# Nanobody variants against a bacterial SiaC family protein

The target was a bacterial SiaC family regulatory phosphoprotein domain-containing protein.

Target sequence: MQIINLEGTEDTPKIILDKNNGIFEVSGRSLPEDSAEFYQPVLDWLEAYKEEANSSTDFVFKLEYFNTASSKLILDLLSQLEEIEGVTVHWYYHEDDEDMQEAGEEFSELVEVPFEFKTY

Starting nanobody (VHH), numbered sequentially along the chain: QWQLVESGGGLVQAGGSLRLSCTASGFTRRNVSMGWYRQTAGNEREWVAFIVLRGFTEYADSVKGRFTISRDNAKNTVYLQMNSLKPEDTAVYYCATEQYSGGDELSWGQGTPVTVSS

Backbone model:
Amino acid sequence: MQIINLEGTEDTPKIILDKNNGIFEVSGRSLPEDSAEFYQPVLDWLEAYKEEANSSTDFVFKLEYFNTASSKLILDLLSQLEEIEGVTVHWYYHEDDEDMQEAGEEFSELVEVPFEFKTY
Amino acid sequence: QWQLVESGGGLVQAGGSLRLSCTASGFTRRNVSMGWYRQTAGNEREWVAFIVLRGFTEYADSVKGRFTISRDNAKNTVYLQMNSLKPEDTAVYYCATEQYSGGDELSWGQGTPVTVSS
């Protein structure tokens, strides 16, 4: 599978999807002008990954902020991950960011994927 | 095999309030975004409000400040609290949800009619 390695910007997250090295990360800030267009390559990548998924997948979300449009696409990503066996979502939040903690907890209530929460 | 069932519509005078409910029935999935649309005769359905998480909501400009969307994940139910109703809010209100299955597919309820008289 090809590797996705997008540098983050002030308004878009860093994204690394590397099956062979076992690196799956979405981090930074998510405020793209067109969230569906921005996330479509990630959704397409995960659809292909389902066919040849690793036996375990540690998928990292390390977001400082995301808007409502992005929250929908994050839920879409999580729904795809729900279809893959052996996925654990690692939800990171700054220790003083109660809103990000609550967002992660609410996402974990909406999908059947194990979440592990950690501060940084 | 699951359906969206709207309720709470009716006849109300301008300035009044109604609360619409939408419950997913059958095999329930909580991993969907949910919204409300409305349709008047001879027109296309118009988006009204949308919710992903309890703190992540959006509203059409025409209803902002008057309508509030909320959800109860334990009940698979979404609510639309409609305050300060106007005759132009008269429509059939549809609950819609996007169940992810590899595409941008919406599932629709049967609709609940709302009439606001002047």

All structures and effects described here were predicted, and none rests on a measurement.

## E98L

Glu98, in the binder's CDR3, formed a salt bridge with target Lys72. Computationally, the binder carrying E98L bound far less favorably than the starting design, which remained the parent sequence. No reliable complex emerged, plausibly because leucine left the lysine's charge without a partner.

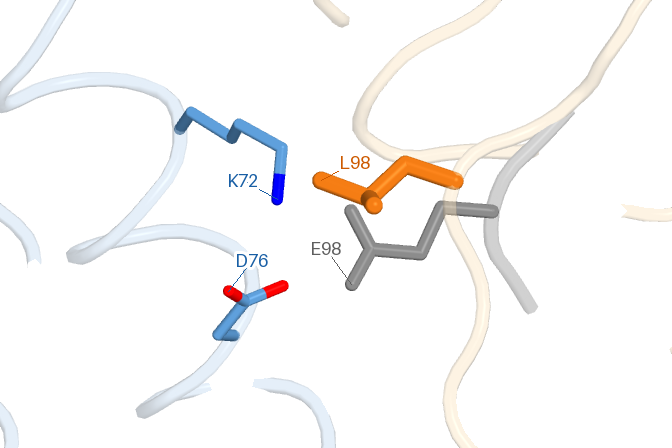
E98L laid onto the parent pose, with the old side chain gray, the new one orange and target Lys72 and Asp76 blue. The close-ups each come from a single predicted structure, whose polar contacts are dashed; the description keeps to bonds found in a majority of the models.

## N31P

Binder Asn31, in CDR1, hydrogen-bonded to target Ser79, Glu82 and the Leu110 backbone, and rested against Val111. Versus the parent sequence, the N31P variant was predicted to be much the stronger binder, and it became the new parent.

Proline only grazed target Leu75, but its neighbors rearranged. Binder Arg29 switched its salt bridge from target Glu82 to Asp76, binder Arg30 bonded to the target's Leu110 backbone, and binder Val32 met target Lys72. Proline restricts the backbone and may have favored a loop shape worth more than the lost bonds.

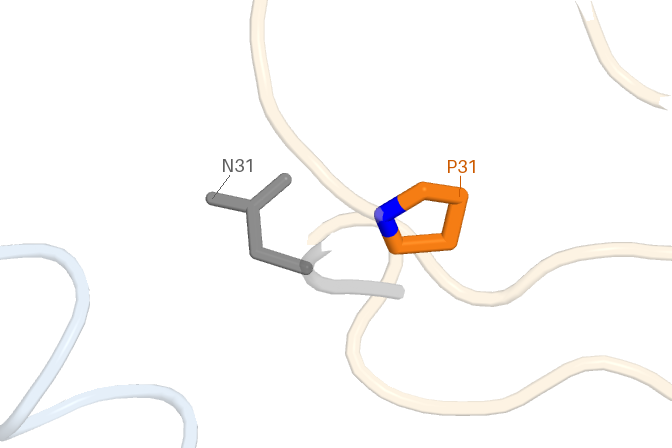
N31P, with the old binder laid onto the new pose and no target residue near enough to draw.

## V32F

Binder Val32, in CDR1, lay against target Lys72 and Asp76. V32F pushed predicted binding sharply downward and was dropped. The variant could not be placed reliably, suggesting that the ring was too bulky to sit beside this helix.

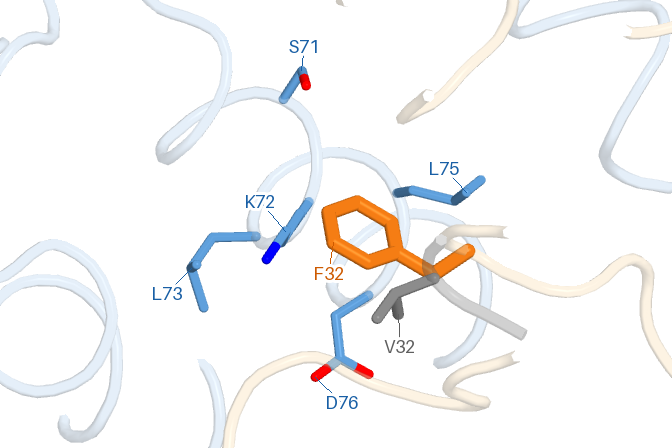
V32F laid onto the parent pose, near target Lys72, Leu75 and Asp76.

## L53I/T57L

In the binder's CDR2, Leu53 contacted target Ala103, Glu106 and Phe107, while Thr57 brushed target Thr68. The prediction for L53I/T57L was a better binder, and both mutations were carried forward. Each new residue kept the same partners, although binder Arg54 lost its salt bridge to target Glu109. The contacts did not explain the gain, and this design alone could not assign it to either mutation.

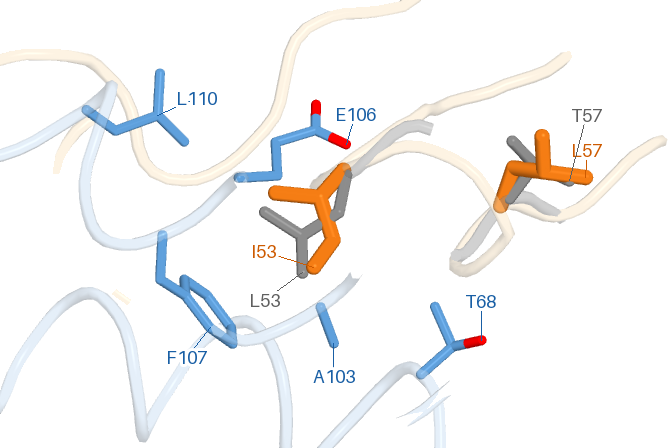
L53I/T57L with target Thr68, Ala103, Glu106 and Phe107.

## P31N

Binder Pro31 made only marginal contact with target Leu75. Computationally, the binder carrying P31N compared very unfavorably with the parent sequence, so proline stayed. Asparagine regained hydrogen bonds to target Ser79 and Glu82, but binder Val32 and Ser101 lost contacts with target Lys72. Loop geometry apparently mattered more than this residue's own bonds.

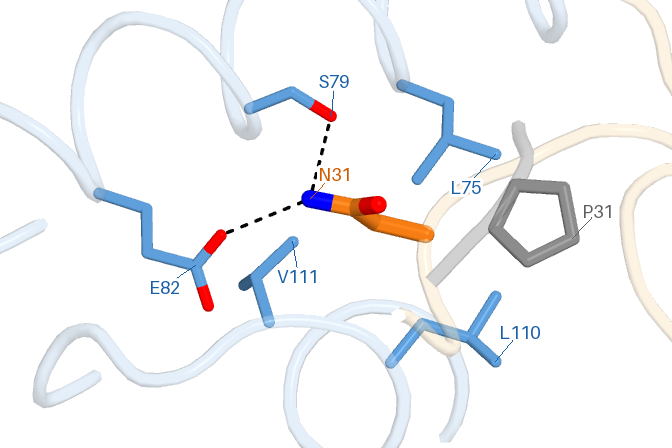
P31N with target Leu75, Ser79 and Glu82, the old binder laid onto the new pose.

## V32F in the L53I/T57L background

In this parent, binder Val32 leaned on target Lys72. The V32F variant was modelled as by far the weaker binder and was not kept. The ring settled against target Leu75 and Ser79, while binder Ser101 in CDR3 lost contacts with target Lys72, Leu73 and Asp76. The extra bulk probably disturbed the fit of CDR3.

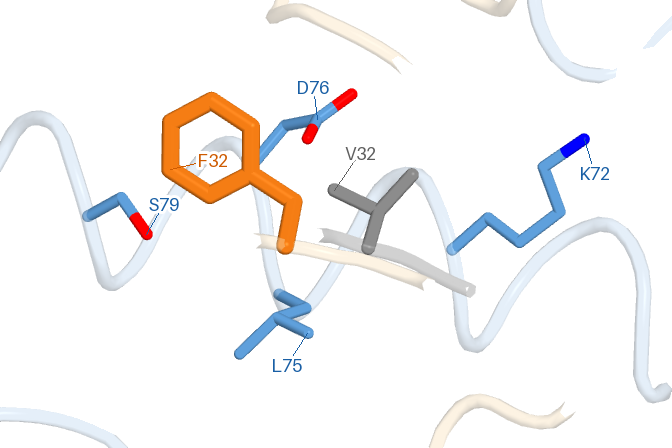
V32F with target Lys72, Leu75, Asp76 and Ser79.

## R30Y

Binder Arg30, in CDR1, rested on target Leu110 and hydrogen-bonded to its backbone. R30Y gave a better predicted binder and joined the parent sequence. Tyrosine kept the packing without the bond, and binder Arg29 gained a hydrogen bond to target Ser79. An aromatic ring may cover the nonpolar leucine better than a flexible, charged chain.

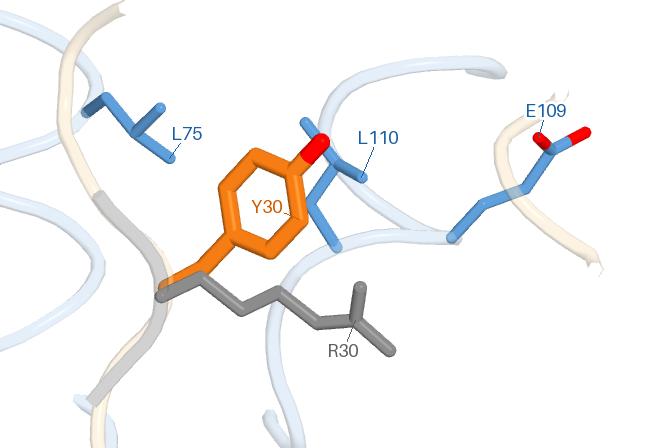
R30Y with target Leu75, Glu109 and Leu110.

## P31N in the R30Y background

Binder Pro31, now next to Tyr30, still skimmed target Leu75. P31N drove computed binding steeply downward and was discarded. Asparagine bonded to target Ser79 and touched Leu110 and Val111, but binder Arg29 lost its salt bridge to target Asp76, and framework Asn73 its hydrogen bond to target Glu109. Local gains again seemed to come at the expense of other positions.

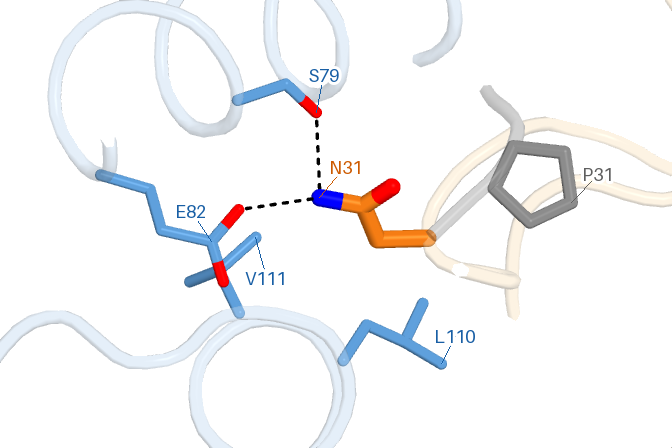
P31N with target Ser79, Leu110 and Val111, the old binder laid onto the new pose.

## I53L

Binder Ile53 sat on the helical patch formed by target Ala103, Glu106 and Phe107. Computationally, the binder carrying I53L bound less favorably than the parent sequence, which was retained. Leucine reached Glu106 and Phe107 but not Ala103. Isoleucine, which branches closer to the backbone, may fit this patch better and probably contributed to the gain from L53I/T57L.

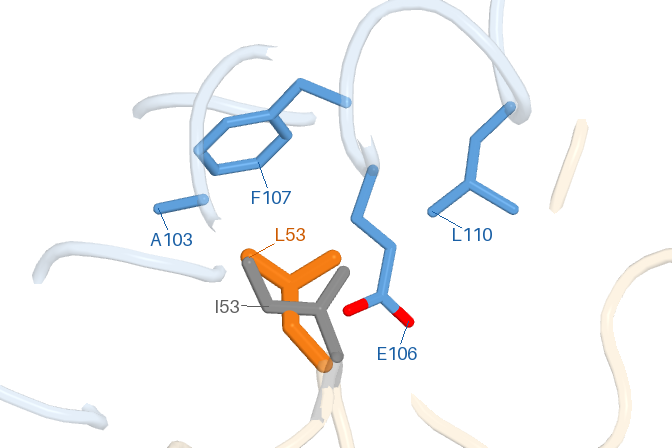
I53L with target Ala103, Glu106, Phe107 and Leu110.

## V32F in the R30Y background

Binder Val32 still contacted target Lys72. Versus the parent sequence, the V32F variant was expected to be much the weaker binder, and it was set aside. Phenylalanine scarcely reached target Leu75. Binder Arg29 left target Asp76 and Ser79, and binder Tyr30 left target Leu110, suggesting that the ring had displaced CDR1.

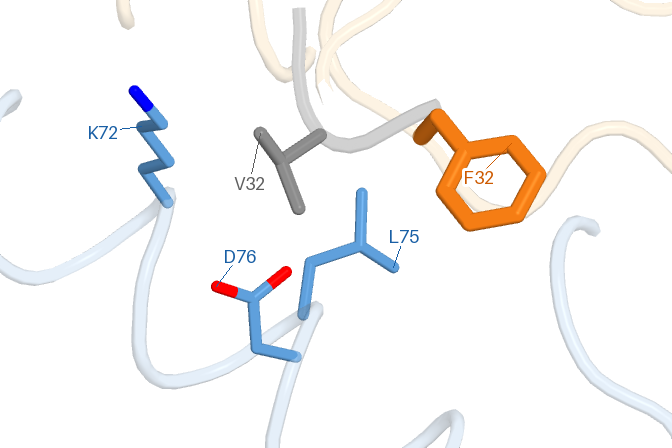
V32F with target Lys72, Leu75 and Asp76.

## V32L

V32L added one carbon to the binder side chain lying against target Lys72. The result was a far worse predicted binder, and valine stayed. Leucine lightly touched target Leu75 and Asp76, while binder Arg29 and Tyr30 lost the same contacts as in the preceding design. Even a modest nonpolar enlargement appeared to be too much.

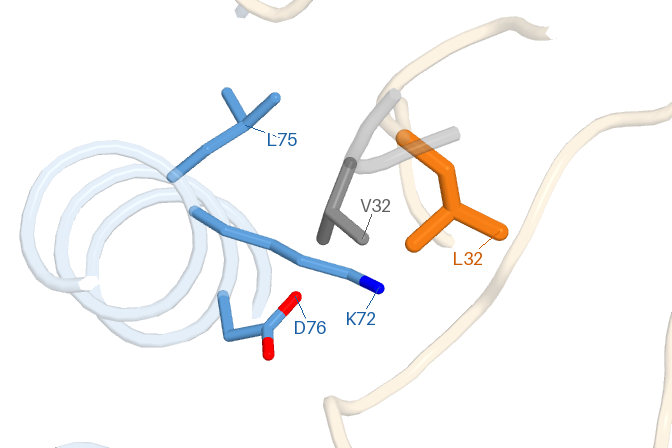
V32L with target Lys72, Leu75 and Asp76.

## E58R/E98R

Binder Glu58, in CDR2, grazed target Thr68, while binder Glu98 lay along target Lys72 and formed a salt bridge with it. E58R/E98R pushed modelled binding far downward, and neither mutation was kept. No dependable binding mode was found. Repulsion between Arg98 and the lysine would be consistent with E98L, although the effect of E58R could not be separated.

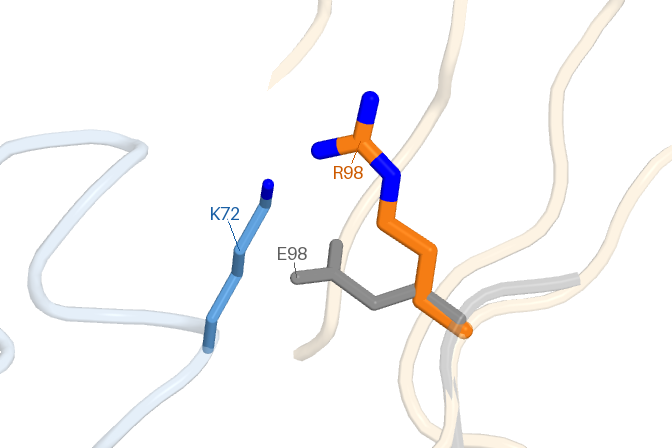
E98R laid onto the parent pose, beside target Lys72.

## Y30M/V32Q

Binder Tyr30 and Val32 rested on target Leu110 and Lys72, respectively. Computationally, the binder carrying Y30M/V32Q bound much less favorably than the parent sequence and was dropped. Methionine only brushed Leu110, glutamine only brushed target Leu75, and binder Arg29 lost its bonds to target Asp76 and Ser79. Glutamine's length may have sufficed, given the other position 32 variants, but neither mutation was tested alone.

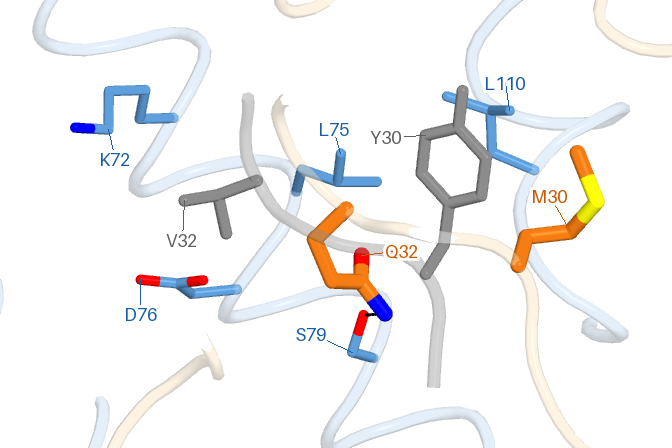
Y30M/V32Q with target Lys72, Leu75, Asp76, Ser79 and Leu110.

## L57S

Binder Leu57 made glancing contact with target Thr68. Against the parent sequence, the L57S variant was predicted to be far weaker, so leucine was retained. Serine touched Thr68 just as lightly, yet binder Arg29 lost its salt bridge to target Asp76, and binder Glu98 its packing against target Lys72. The local contacts offered no explanation, although an indirect effect through CDR2 shape was possible.

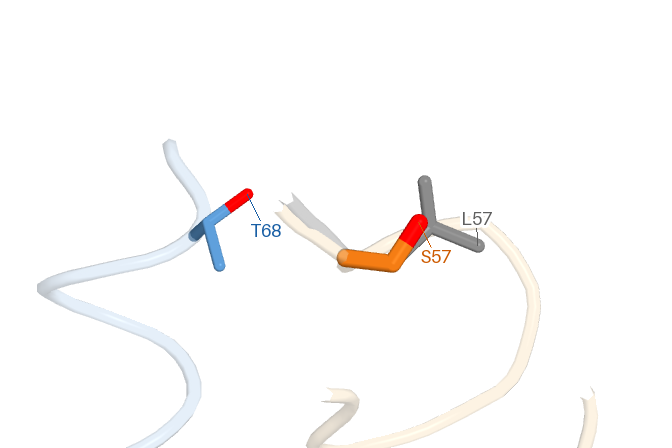
L57S with target Thr68.

## I53N/Y100H

Binder Ile53 covered target Ala103, Glu106 and Phe107, whereas Tyr100 in CDR3 hardly reached target Asp76. I53N/Y100H yielded a much worse predicted binder and was not adopted. The complex could not be modelled with confidence. Placing a polar amide on a largely nonpolar patch was a plausible cause, but Y100H may also have contributed.

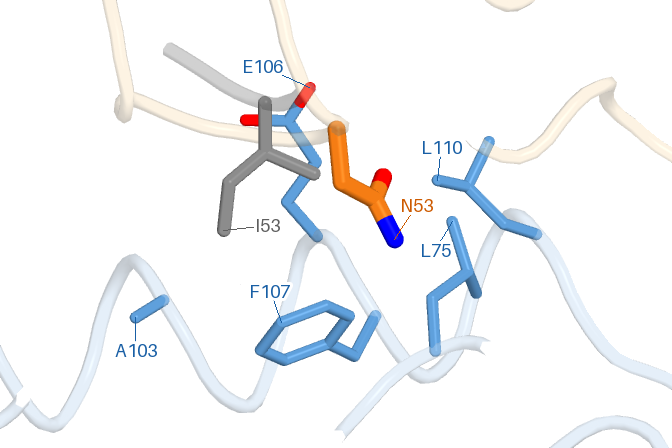
I53N laid onto the parent pose, near target Ala103, Glu106 and Phe107.

## V32Y

V32Y replaced the binder valine adjoining target Lys72 with a phenolic side chain. It sent predicted binding sharply downward, leaving the parent unchanged. Tyrosine lay against target Ser79, while binder Arg29, Tyr30 and Asn73 lost interactions with target Asp76, Leu110 and Glu109, respectively. Every replacement tried here was larger than valine, making size the likeliest common cause.

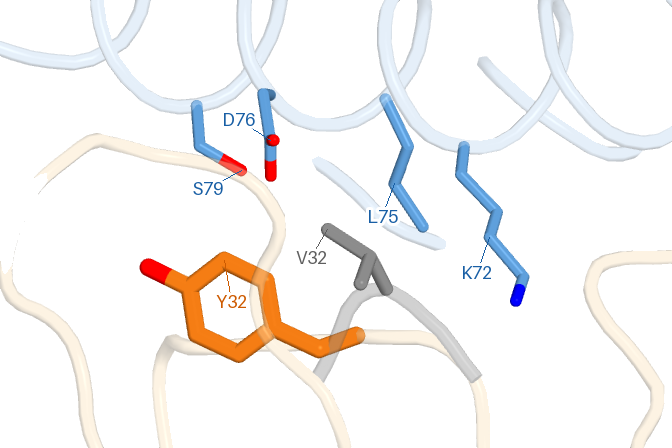
V32Y with target Lys72, Leu75, Asp76 and Ser79.

## R54Y

Binder Arg54, in CDR2, hydrogen-bonded through its backbone to target Glu106. Computationally, the binder carrying R54Y bound far less favorably than the parent sequence and was rejected. It had no reliable placement on the target. A backbone bond alone would not explain a need for arginine, but its charge may have complemented target Glu106 and Glu109, or the ring may have fitted poorly.

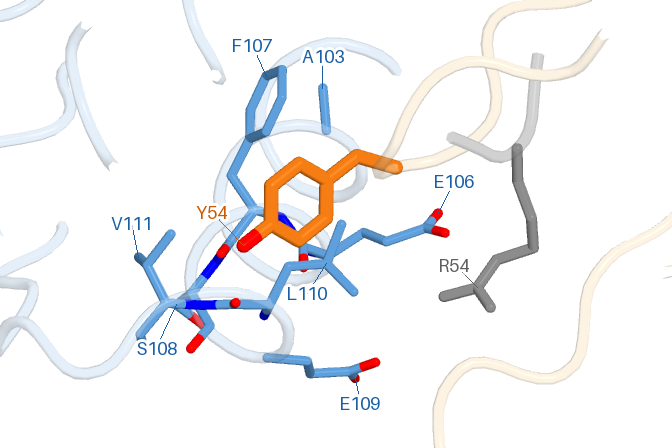
R54Y laid onto the parent pose, near target Glu106, Glu109 and Leu110.

## R30Y/N31P/L53I/T57L

The best design overall carried R30Y/N31P/L53I/T57L. It was predicted to bind far better than the starting design, and its interface was modelled with confidence.

Final sequence: QWQLVESGGGLVQAGGSLRLSCTASGFTRYPVSMGWYRQTAGNEREWVAFIVIRGFLEYADSVKGRFTISRDNAKNTVYLQMNSLKPEDTAVYYCATEQYSGGDELSWGQGTPVTVSS

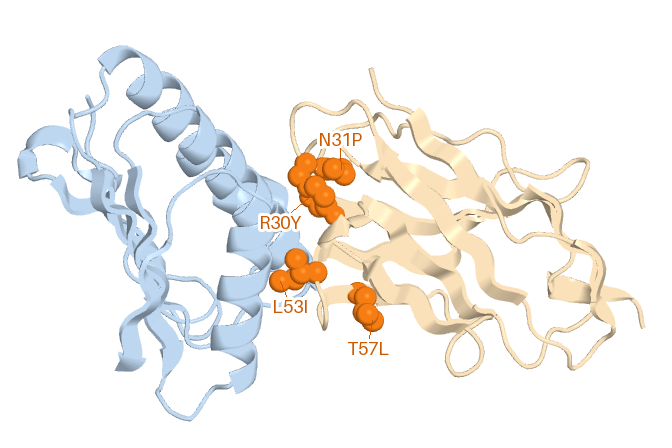
The final complex, with the target pale blue, the binder pale orange and the side chains of R30Y/N31P/L53I/T57L as orange spheres.

## What the predictions favored

Along the target helix bearing Lys72, Asp76 and Ser79, the predictions favored complementary charges and a close fit. Binder Glu98 paired with the lysine, Arg29 engaged the aspartate and serine, and Ser101 added hydrogen bonds. CDR1 did best with aromatic Tyr30 on target Leu110, rigid Pro31 and compact Val32.

In CDR2, nonpolar Phe50, Val52 and Phe56 covered target residues between Phe66 and Lys72, although these positions were never varied. The preferred binder also had branched Ile53 on target Ala103 and Phe107, Arg54 near target Glu106, and leucine rather than serine at position 57.

The predictions argued against enlarging binder Val32, restoring Asn31, replacing Arg54 with tyrosine or removing the negative charge at position 98. Extra contacts at one residue did not ensure better predicted binding when interactions elsewhere were lost.